A tryptophan stands out on one helix of the target, a baseplate protein from Alphaproteobacteria, and it marks one end of a site formed by helices and neighbouring loops. The binder is a helical miniprotein of 88 residues. All structures and binding changes here are computed, and none has been measured in the lab.

Target: MTGSRKFLGSGLAFPLRVTPRGGIETASEERLVQQSIWVILSTAKGEMQRNPRFGCGIHDLVFTNNIPANRAQIAHQVRAALLEWERRIDLVDVRVEQGEAPNQLLIGIDYRLRANHAYGNLVYPFHLFDQGGSSRAA

Starting binder: SIIEEIKRLAEELKEAKEKGDIEEASDIIEELFMAVEELSDETGLYELASEAADEIIEFLPGPEEGASEKIKKILEAIEKFLEAAENQ

Predicted structure:
Amino acid sequence: MTGSRKFLGSGLAFPLRVTPRGGIETASEERLVQQSIWVILSTAKGEMQRNPRFGCGIHDLVFTNNIPANRAQIAHQVRAALLEWERRIDLVDVRVEQGEAPNQLLIGIDYRLRANHAYGNLVYPFHLFDQGGSSRAA
Amino acid sequence: SIIEEIKRLAEELKEAKEKGDIEEASDIIEELFMAVEELSDETGLYELASEAADEIIEFLPGPEEGASEKIKKILEAIEKFLEAAENQ
């Protein structure tokens, strides 16, 4: 078994469907798509030397406050990156919600696989840098 | 071809591992991820591609410990994937 498991949305919560190549191969394709989404969101634009446009603009937003306007901008950046770099999906929705920690946002991504029209989701945790009070000694 | 590109990147990764050059290894591993995606699309070998991607993703946060062992696991997963692709 490979590495630590990050978050893999609902996975195979629904009954398997018959596909031209069988259900196990469908699950493996969705797993690869979720891995791709994770890499796209985890990569800052400019980070990859071969393709500096690859990645997501959310990393430019880590110093912003946790307010609705900035959450909307984060959702916009996620939507833009996935539309550009993950062509195996139709993007259904992107939501940014408050996580358990004050600086944690949970980015919910709902999609439909183009190959078999199956719906899936992934939740990506994104952490803002703490900017409250910490800029000055109390 | 994408198979030949992956073979070249794997050899470069072996060399970076031997040198202990983690920054170079990271750059190569990022390129490997893109190539694995491309080969998976050409071959339909999604399970083996996702196994290689799992090892790659475990490395990409920038390992402080066990970089040599993690690189070894990446190379092993890549070899399995390449063997399957070549036998199609």

At the start, the binder's second helix lays F33 and M34 against the target's S36, V39, M48 and F54. Its third helix follows the target's helix from S28 to V39, reaching the tryptophan, W38. Substitutions always refer to the binder.

## Round 1: positions 47 and 54

When E47->M/D54->E is applied, predicted binding stays about the same, so the starting design is kept. Both positions are on the third helix. M47, like the glutamate before it, only grazes the target. E54 preserves the salt bridge to the target's R31 but loses the hydrogen bond to its Q35, with no evident net cost.

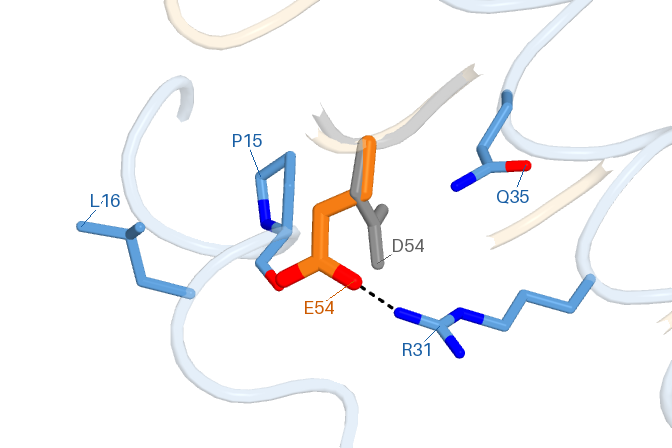
D54->E near the target's R31 and Q35, with the old binder laid onto the new pose, the old side chain gray, the new one orange and target residues blue. The close-ups each come from a single predicted structure, whose polar contacts are dashed; only those that persist from model to model count as bonds in the text.

## Round 2: positions 27 and 49

If D27->R/A49->S is made, binding is predicted to be far poorer, and the pair is dropped. D27 on the second helix had brushed the target's Q49, and A49 on the third had rested against its L32. The variant has no reliable pose to inspect. One possibility is that arginine is repelled by the target's nearby R50.

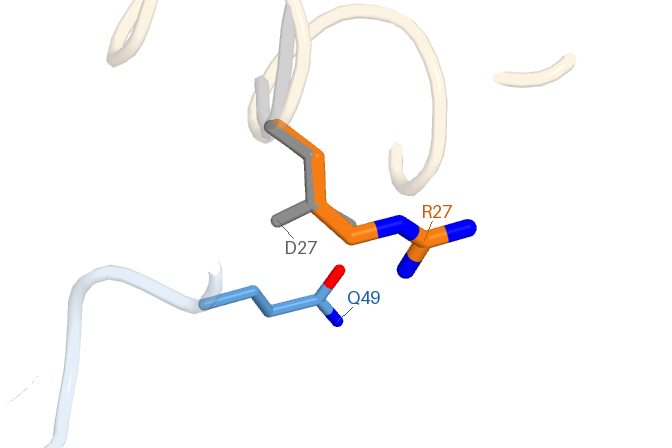
D27->R near the target's Q49, with the variant laid onto the earlier design's pose.

## Round 3: positions 26 and 30

My prediction is that S26->N/E30->L strengthens binding, making this the best design so far. On the second helix, E30 had lain against the target's M48 while facing a like charge, the target's E47. Leucine keeps the methionine contact without the repulsion, which plausibly helps. N26 also begins to brush that glutamate, so the credit cannot be divided.

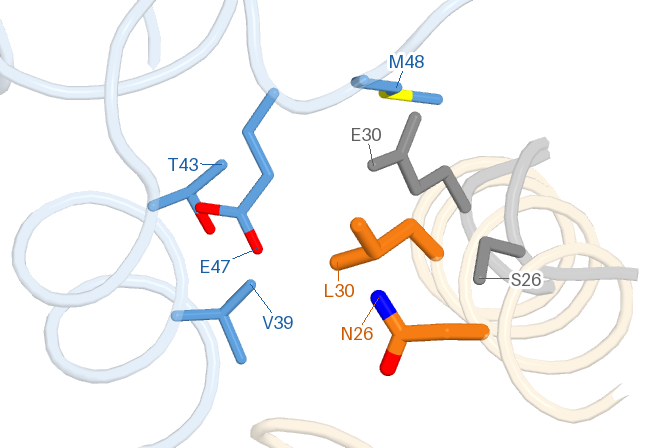
E30->L and S26->N beside the target's V39, T43, E47 and M48.

## Round 4: positions 28 and 61

With I28->V/P61->E applied, contact with the target is expected to strengthen, and both substitutions are carried forward. V28 on the second helix only skims the target's R50. At the end of the third helix, P61 had no lasting contact, whereas E61 lies against the target's W38 and hydrogen-bonds to its S42. Reaching the tryptophan, or relieving the helix of a proline, may contribute.

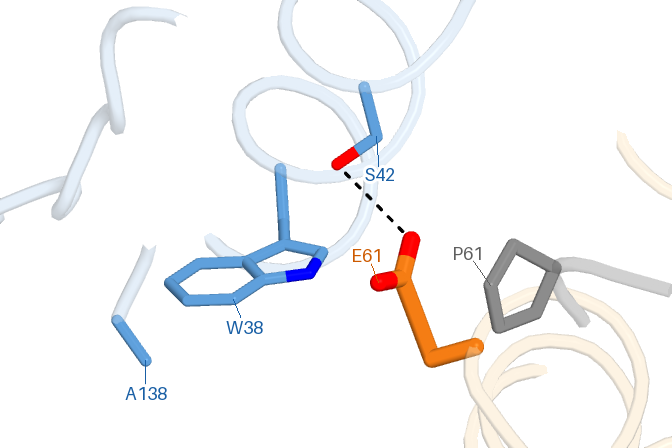
P61->E beside the target's W38 and S42.

## Round 5: positions 37 and 53

If E37->G/A53->F is made, predicted binding is comparable, and the best design so far stands. Glycine gives up E37's salt bridge to the target's R88 and hydrogen bond to S36, but also escapes the like charge of E86. F53 extends the alanine's contact with the target's Q35 to L32, and the binder's D41 pairs with R88. Gains and losses may cancel.

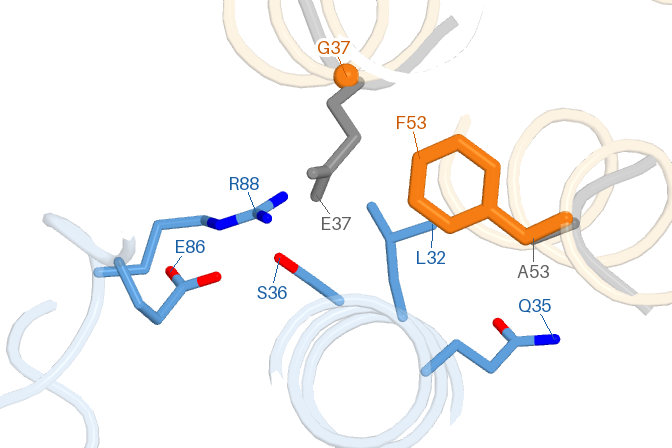
A53->F and E37->G among the target's L32, Q35, S36, E86 and R88.

## Round 6: positions 45 and 53

I predict that L45->K/A53->P weakens binding, so neither is kept. In the loop before the third helix, K45 loses the leucine's faint contact with the target's E25. P53 scarcely reaches the target's Q35, against which alanine had rested. Proline cannot donate a backbone hydrogen bond and may distort this helix in the middle of the interface.

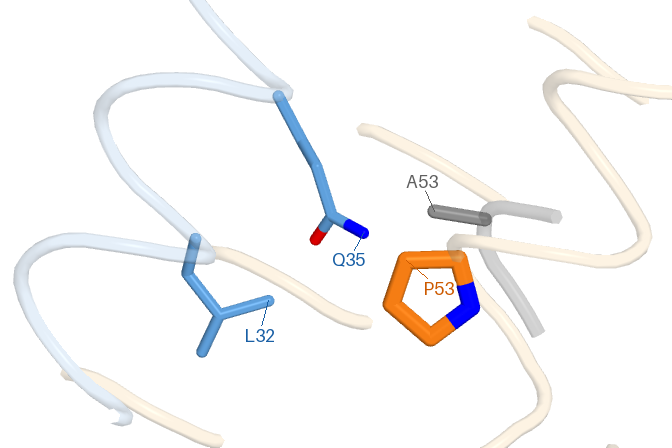
A53->P facing the target's L32 and Q35.

## Round 7: positions 50 and 53

When S50->N/A53->V is applied, modelled binding weakens sharply, and the variant is set aside. The binder's S50 had hydrogen-bonded to the target's R31 and Q35. N50 instead bonds to the backbone of S28 and presses against R31 and L32, while V53 adds contact with L32. Since the larger phenylalanine was tolerated at 53, bulk there is an unlikely explanation, though valine's branching or the lost serine bonds could matter.

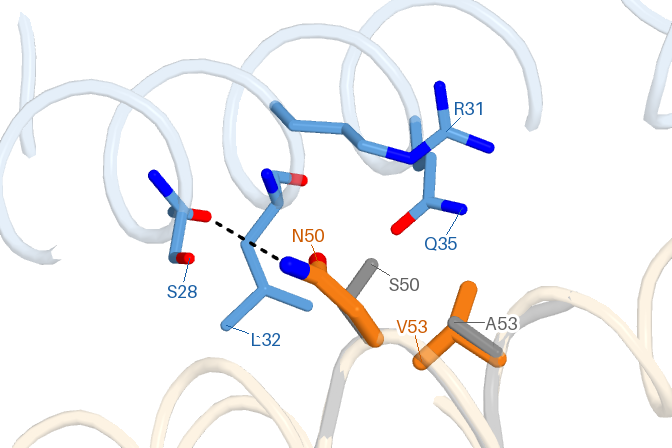
S50->N and A53->V near the target's S28, R31, L32 and Q35, with the old binder laid onto the new pose.

## Round 8: positions 30 and 50

If L30->M/S50->T is made, binding is predicted to be much poorer, and both are discarded. M30 keeps the target's M48 and also reaches T43. T50 touches the target's S28, R31 and L32, but makes none of serine's hydrogen bonds. Both replacements for S50 have accompanied large losses, suggesting a snug spot for a small polar side chain, although neither was tested alone.

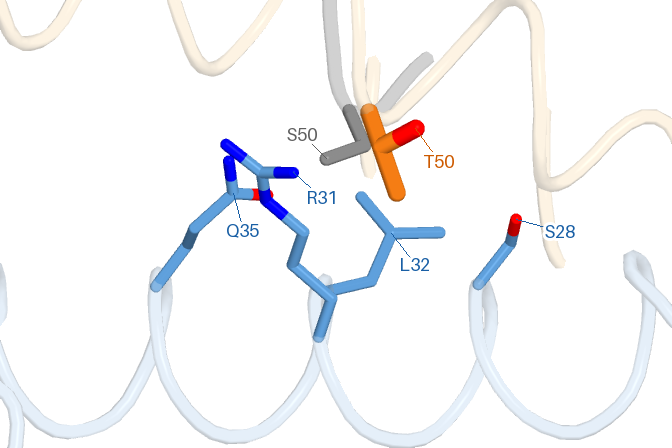
S50->T against the target's S28, R31, L32 and Q35.

## Round 9: positions 47 and 49

My prediction is that E47->D/A49->V greatly weakens binding, so the best design so far is unchanged. D47 trades a backbone hydrogen bond with the target's E25 for a bond to S28, and the binder's Y46 loses its hold on E25. V49 meets the target's L32 as alanine did. Valine and aspartate both favor helices less than the residues they replace, and may shift the start of the third helix.

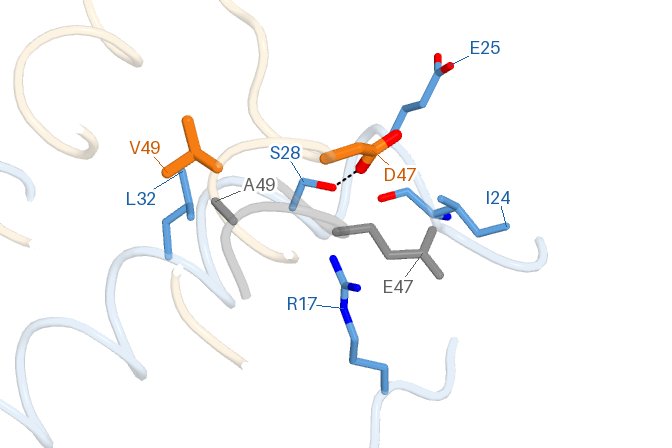
E47->D and A49->V near the target's E25, S28 and L32.

## Round 10: positions 35 and 62

When A35->K/G62->D is applied, predicted binding strengthens, and this becomes the best design so far. Position 35 on the second helix stays clear of the target. In the loop after the third helix, D62 forms a salt bridge with the target's K6 where glycine had no lasting contact, and the binder's I57 and L60 settle against W38. The new charge pair is the likelier cause, though it is not isolated.

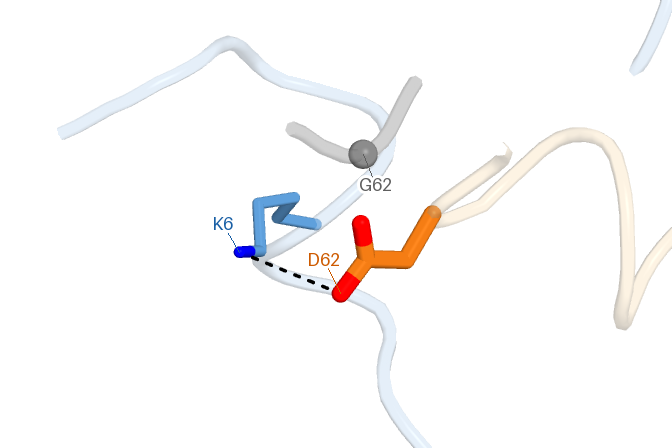
G62->D beside the target's K6.

## Round 11: positions 37 and 53

If E37->I/A53->K is made, binding is expected to be far poorer, and the pair is dropped. No trustworthy pose emerges. Isoleucine cannot make E37's polar bonds to the target's S36 and R88, but neither could the tolerated glycine. Crowding at 37, or a lysine charge buried near the target's L32 and Q35, are possible reasons.

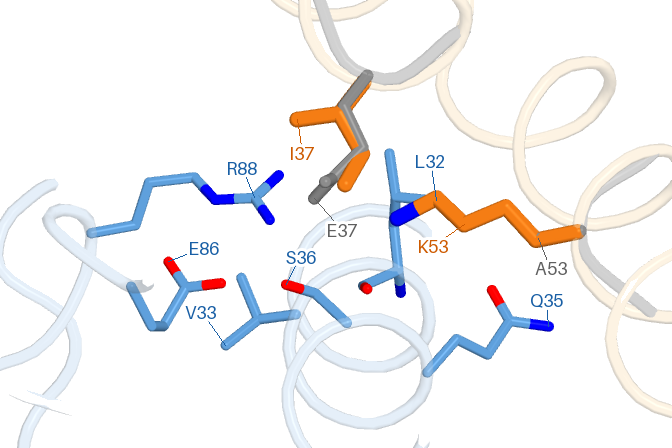
E37->I and A53->K near the target's L32, Q35, S36 and R88, with the variant laid onto the earlier design's pose.

## Round 12: positions 12 and 23

I predict that E12->D/E23->K leaves binding essentially unchanged, so it is not adopted. On the first helix, the shorter D12 still forms a salt bridge with the target's R50. On the second, K23 loses the glutamate's hydrogen bond to the target's Q49, which appears dispensable.

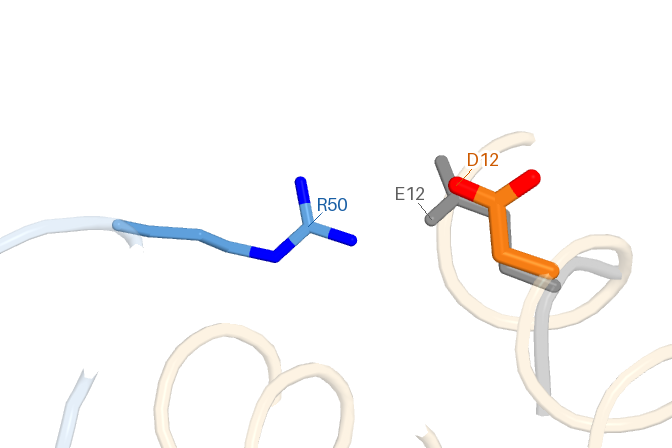
E12->D beside the target's R50.

## Round 13: positions 30 and 61

With L30->F/E61->Q applied, modelled binding weakens, and neither is kept. Q61 lies against the target's W38 just as glutamate did. F30 spreads from the target's M48 onto V39, T43 and E47, but the binder's N26 and D27 lose their hydrogen bonds to that loop. The ring may be pushing the loop away, so that more contact means a poorer fit.

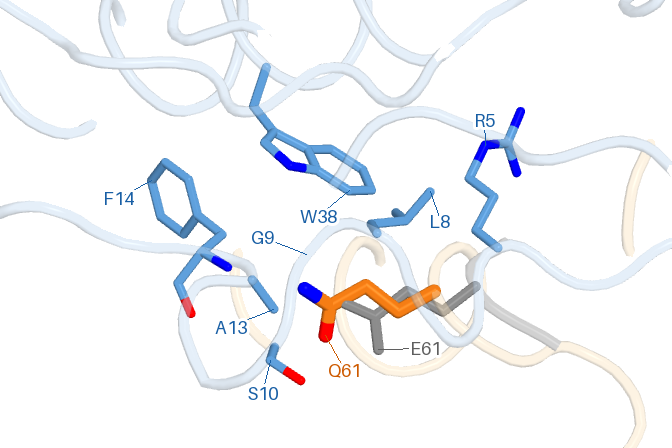
E61->Q near the target's R5, L8 and W38.

## Round 14: positions 23 and 58

If E23->Y/E58->Y is made, predicted binding is comparable, and the best design so far stands. Y23 gives up the hydrogen bond to the target's Q49, again without apparent penalty. On the third helix, Y58 reaches the target's G3, which glutamate did not, but this peripheral contact seems to add little.

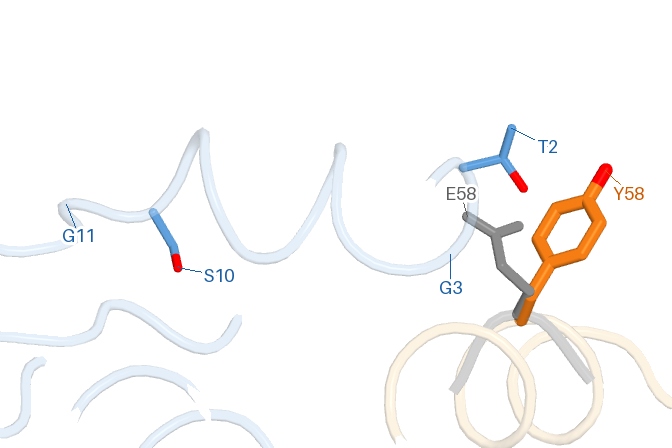
E58->Y near the target's T2 and G3.

## Round 15: positions 45 and 49

My prediction is that L45->F/A49->S leaves binding about the same, and the pair is not carried forward. F45 loses the leucine's slight contact with the target's E25. S49 only grazes the target's L32, which the binder's Y46 now helps cover. Because serine is tolerated here, D27->R becomes the stronger suspect in round 2, although the background has since changed.

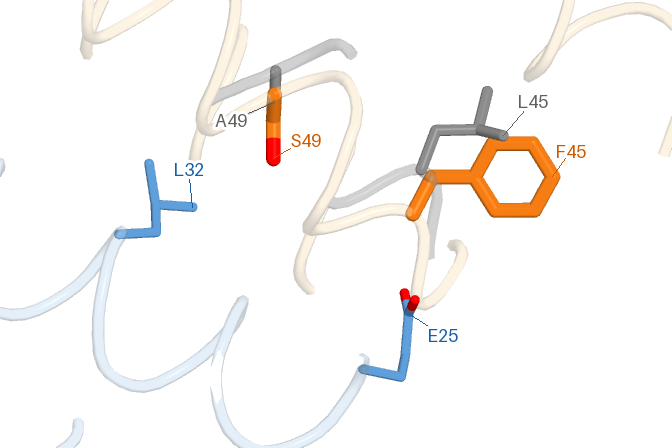
A49->S and L45->F near the target's E25 and L32.

## Round 16: positions 44 and 61

When G44->N/E61->M is applied, binding is expected to hold steady, so the best design so far is retained. Loop position 44 merely brushes the target's E25 with either residue. M61 keeps the contact with the target's W38, suggesting that this spot does not need a negative charge.

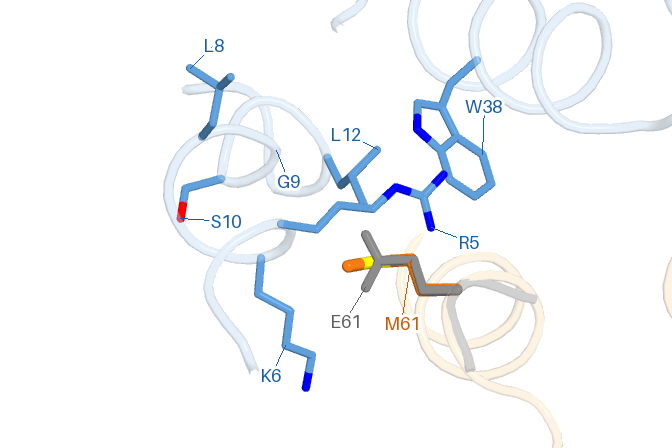
E61->M near the target's R5, K6, L8 and W38.

## Round 17: positions 31 and 61

If E31->Y/E61->A is made, modelled binding is similar, and neither is adopted. On the second helix, Y31 keeps the contact with the target's M48 and adds one with R50. Even the small A61 touches the target's W38. This hints that removing proline mattered more in round 4 than adding glutamate, and it points toward F30 in round 13.

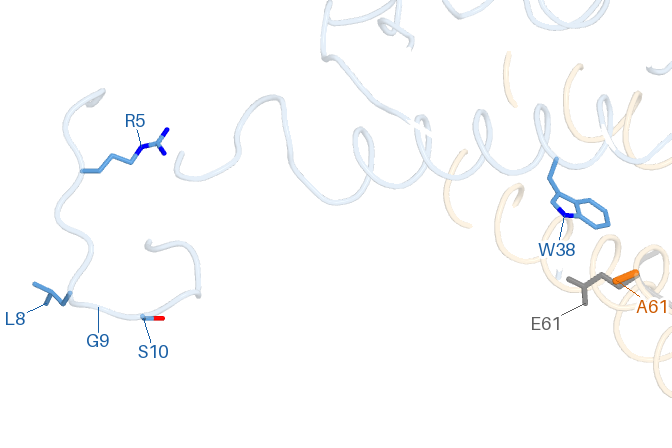
E61->A near the target's R5, L8 and W38.

## Round 18: positions 8 and 40

I predict that R8->E/S40->A leaves binding much as it was, so it is not kept. On the first helix, E8 removes a like charge from beside the target's R50 but forms no lasting contact. On the second, A40 skims the target's L32 as serine did. The repulsion was probably mild.

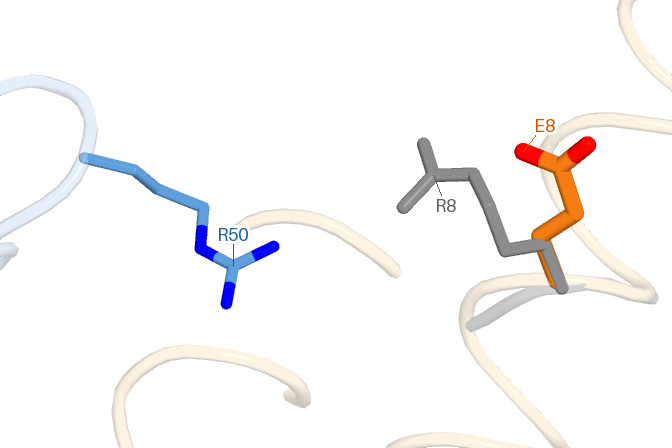
R8->E near the target's R50.

## The resulting design

The best design overall comes from round 10 and carries S26->N/I28->V/E30->L/A35->K/P61->E/G62->D. It is predicted to bind far better than the start, with a confidently modelled interface.

Final binder: SIIEEIKRLAEELKEAKEKGDIEEANDVILELFMKVEELSDETGLYELASEAADEIIEFLEDPEEGASEKIKKILEAIEKFLEAAENQ

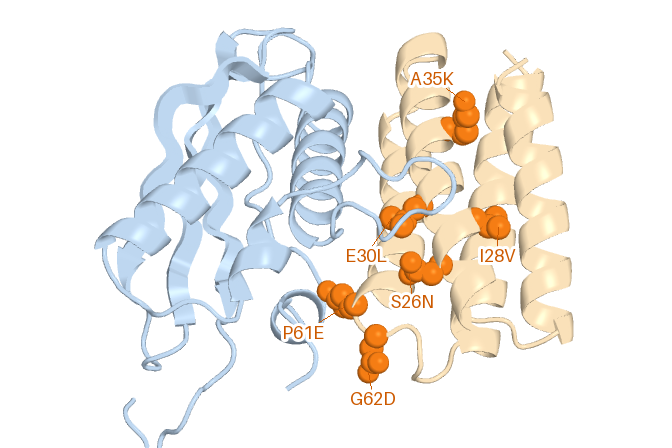
The whole final complex, with the target pale blue, the binder pale orange and the side chains that differ from the start as orange spheres.

## What the target wants

The predictions favor a nonpolar centre with matched charges around it, though every substitution was tested in a pair. On the second helix, leucine at 30 suits the target's M48, flanked by F33 and M34 against its V39 and F54. On the third, Y46, A49, S50, A53 and I57 follow the target's helix. Serine is favored at 50, and alanine or serine at 49. L60 and position 61 cover the target's W38, with glutamate, methionine or alanine all acceptable at 61. F33, M34, Y46, I57 and L60 were never varied, so their importance is inferred from contacts alone.

Around the edge, the predictions favor acidic binder residues facing the target's basic ones: D62 at K6, an acid at 54 near R31, and E12, E24 and D27 around R50. E37 pairs with the target's R88 but appears replaceable, and binder positions 8, 23, 40, 44 and 58 seem permissive.

The predictions argue against arginine at 27, an acid or bulky ring at 30, larger side chains at 50, proline at 53 or 61, and valine at 49 or 53. Isoleucine at 37 together with lysine at 53 is also strongly disfavored.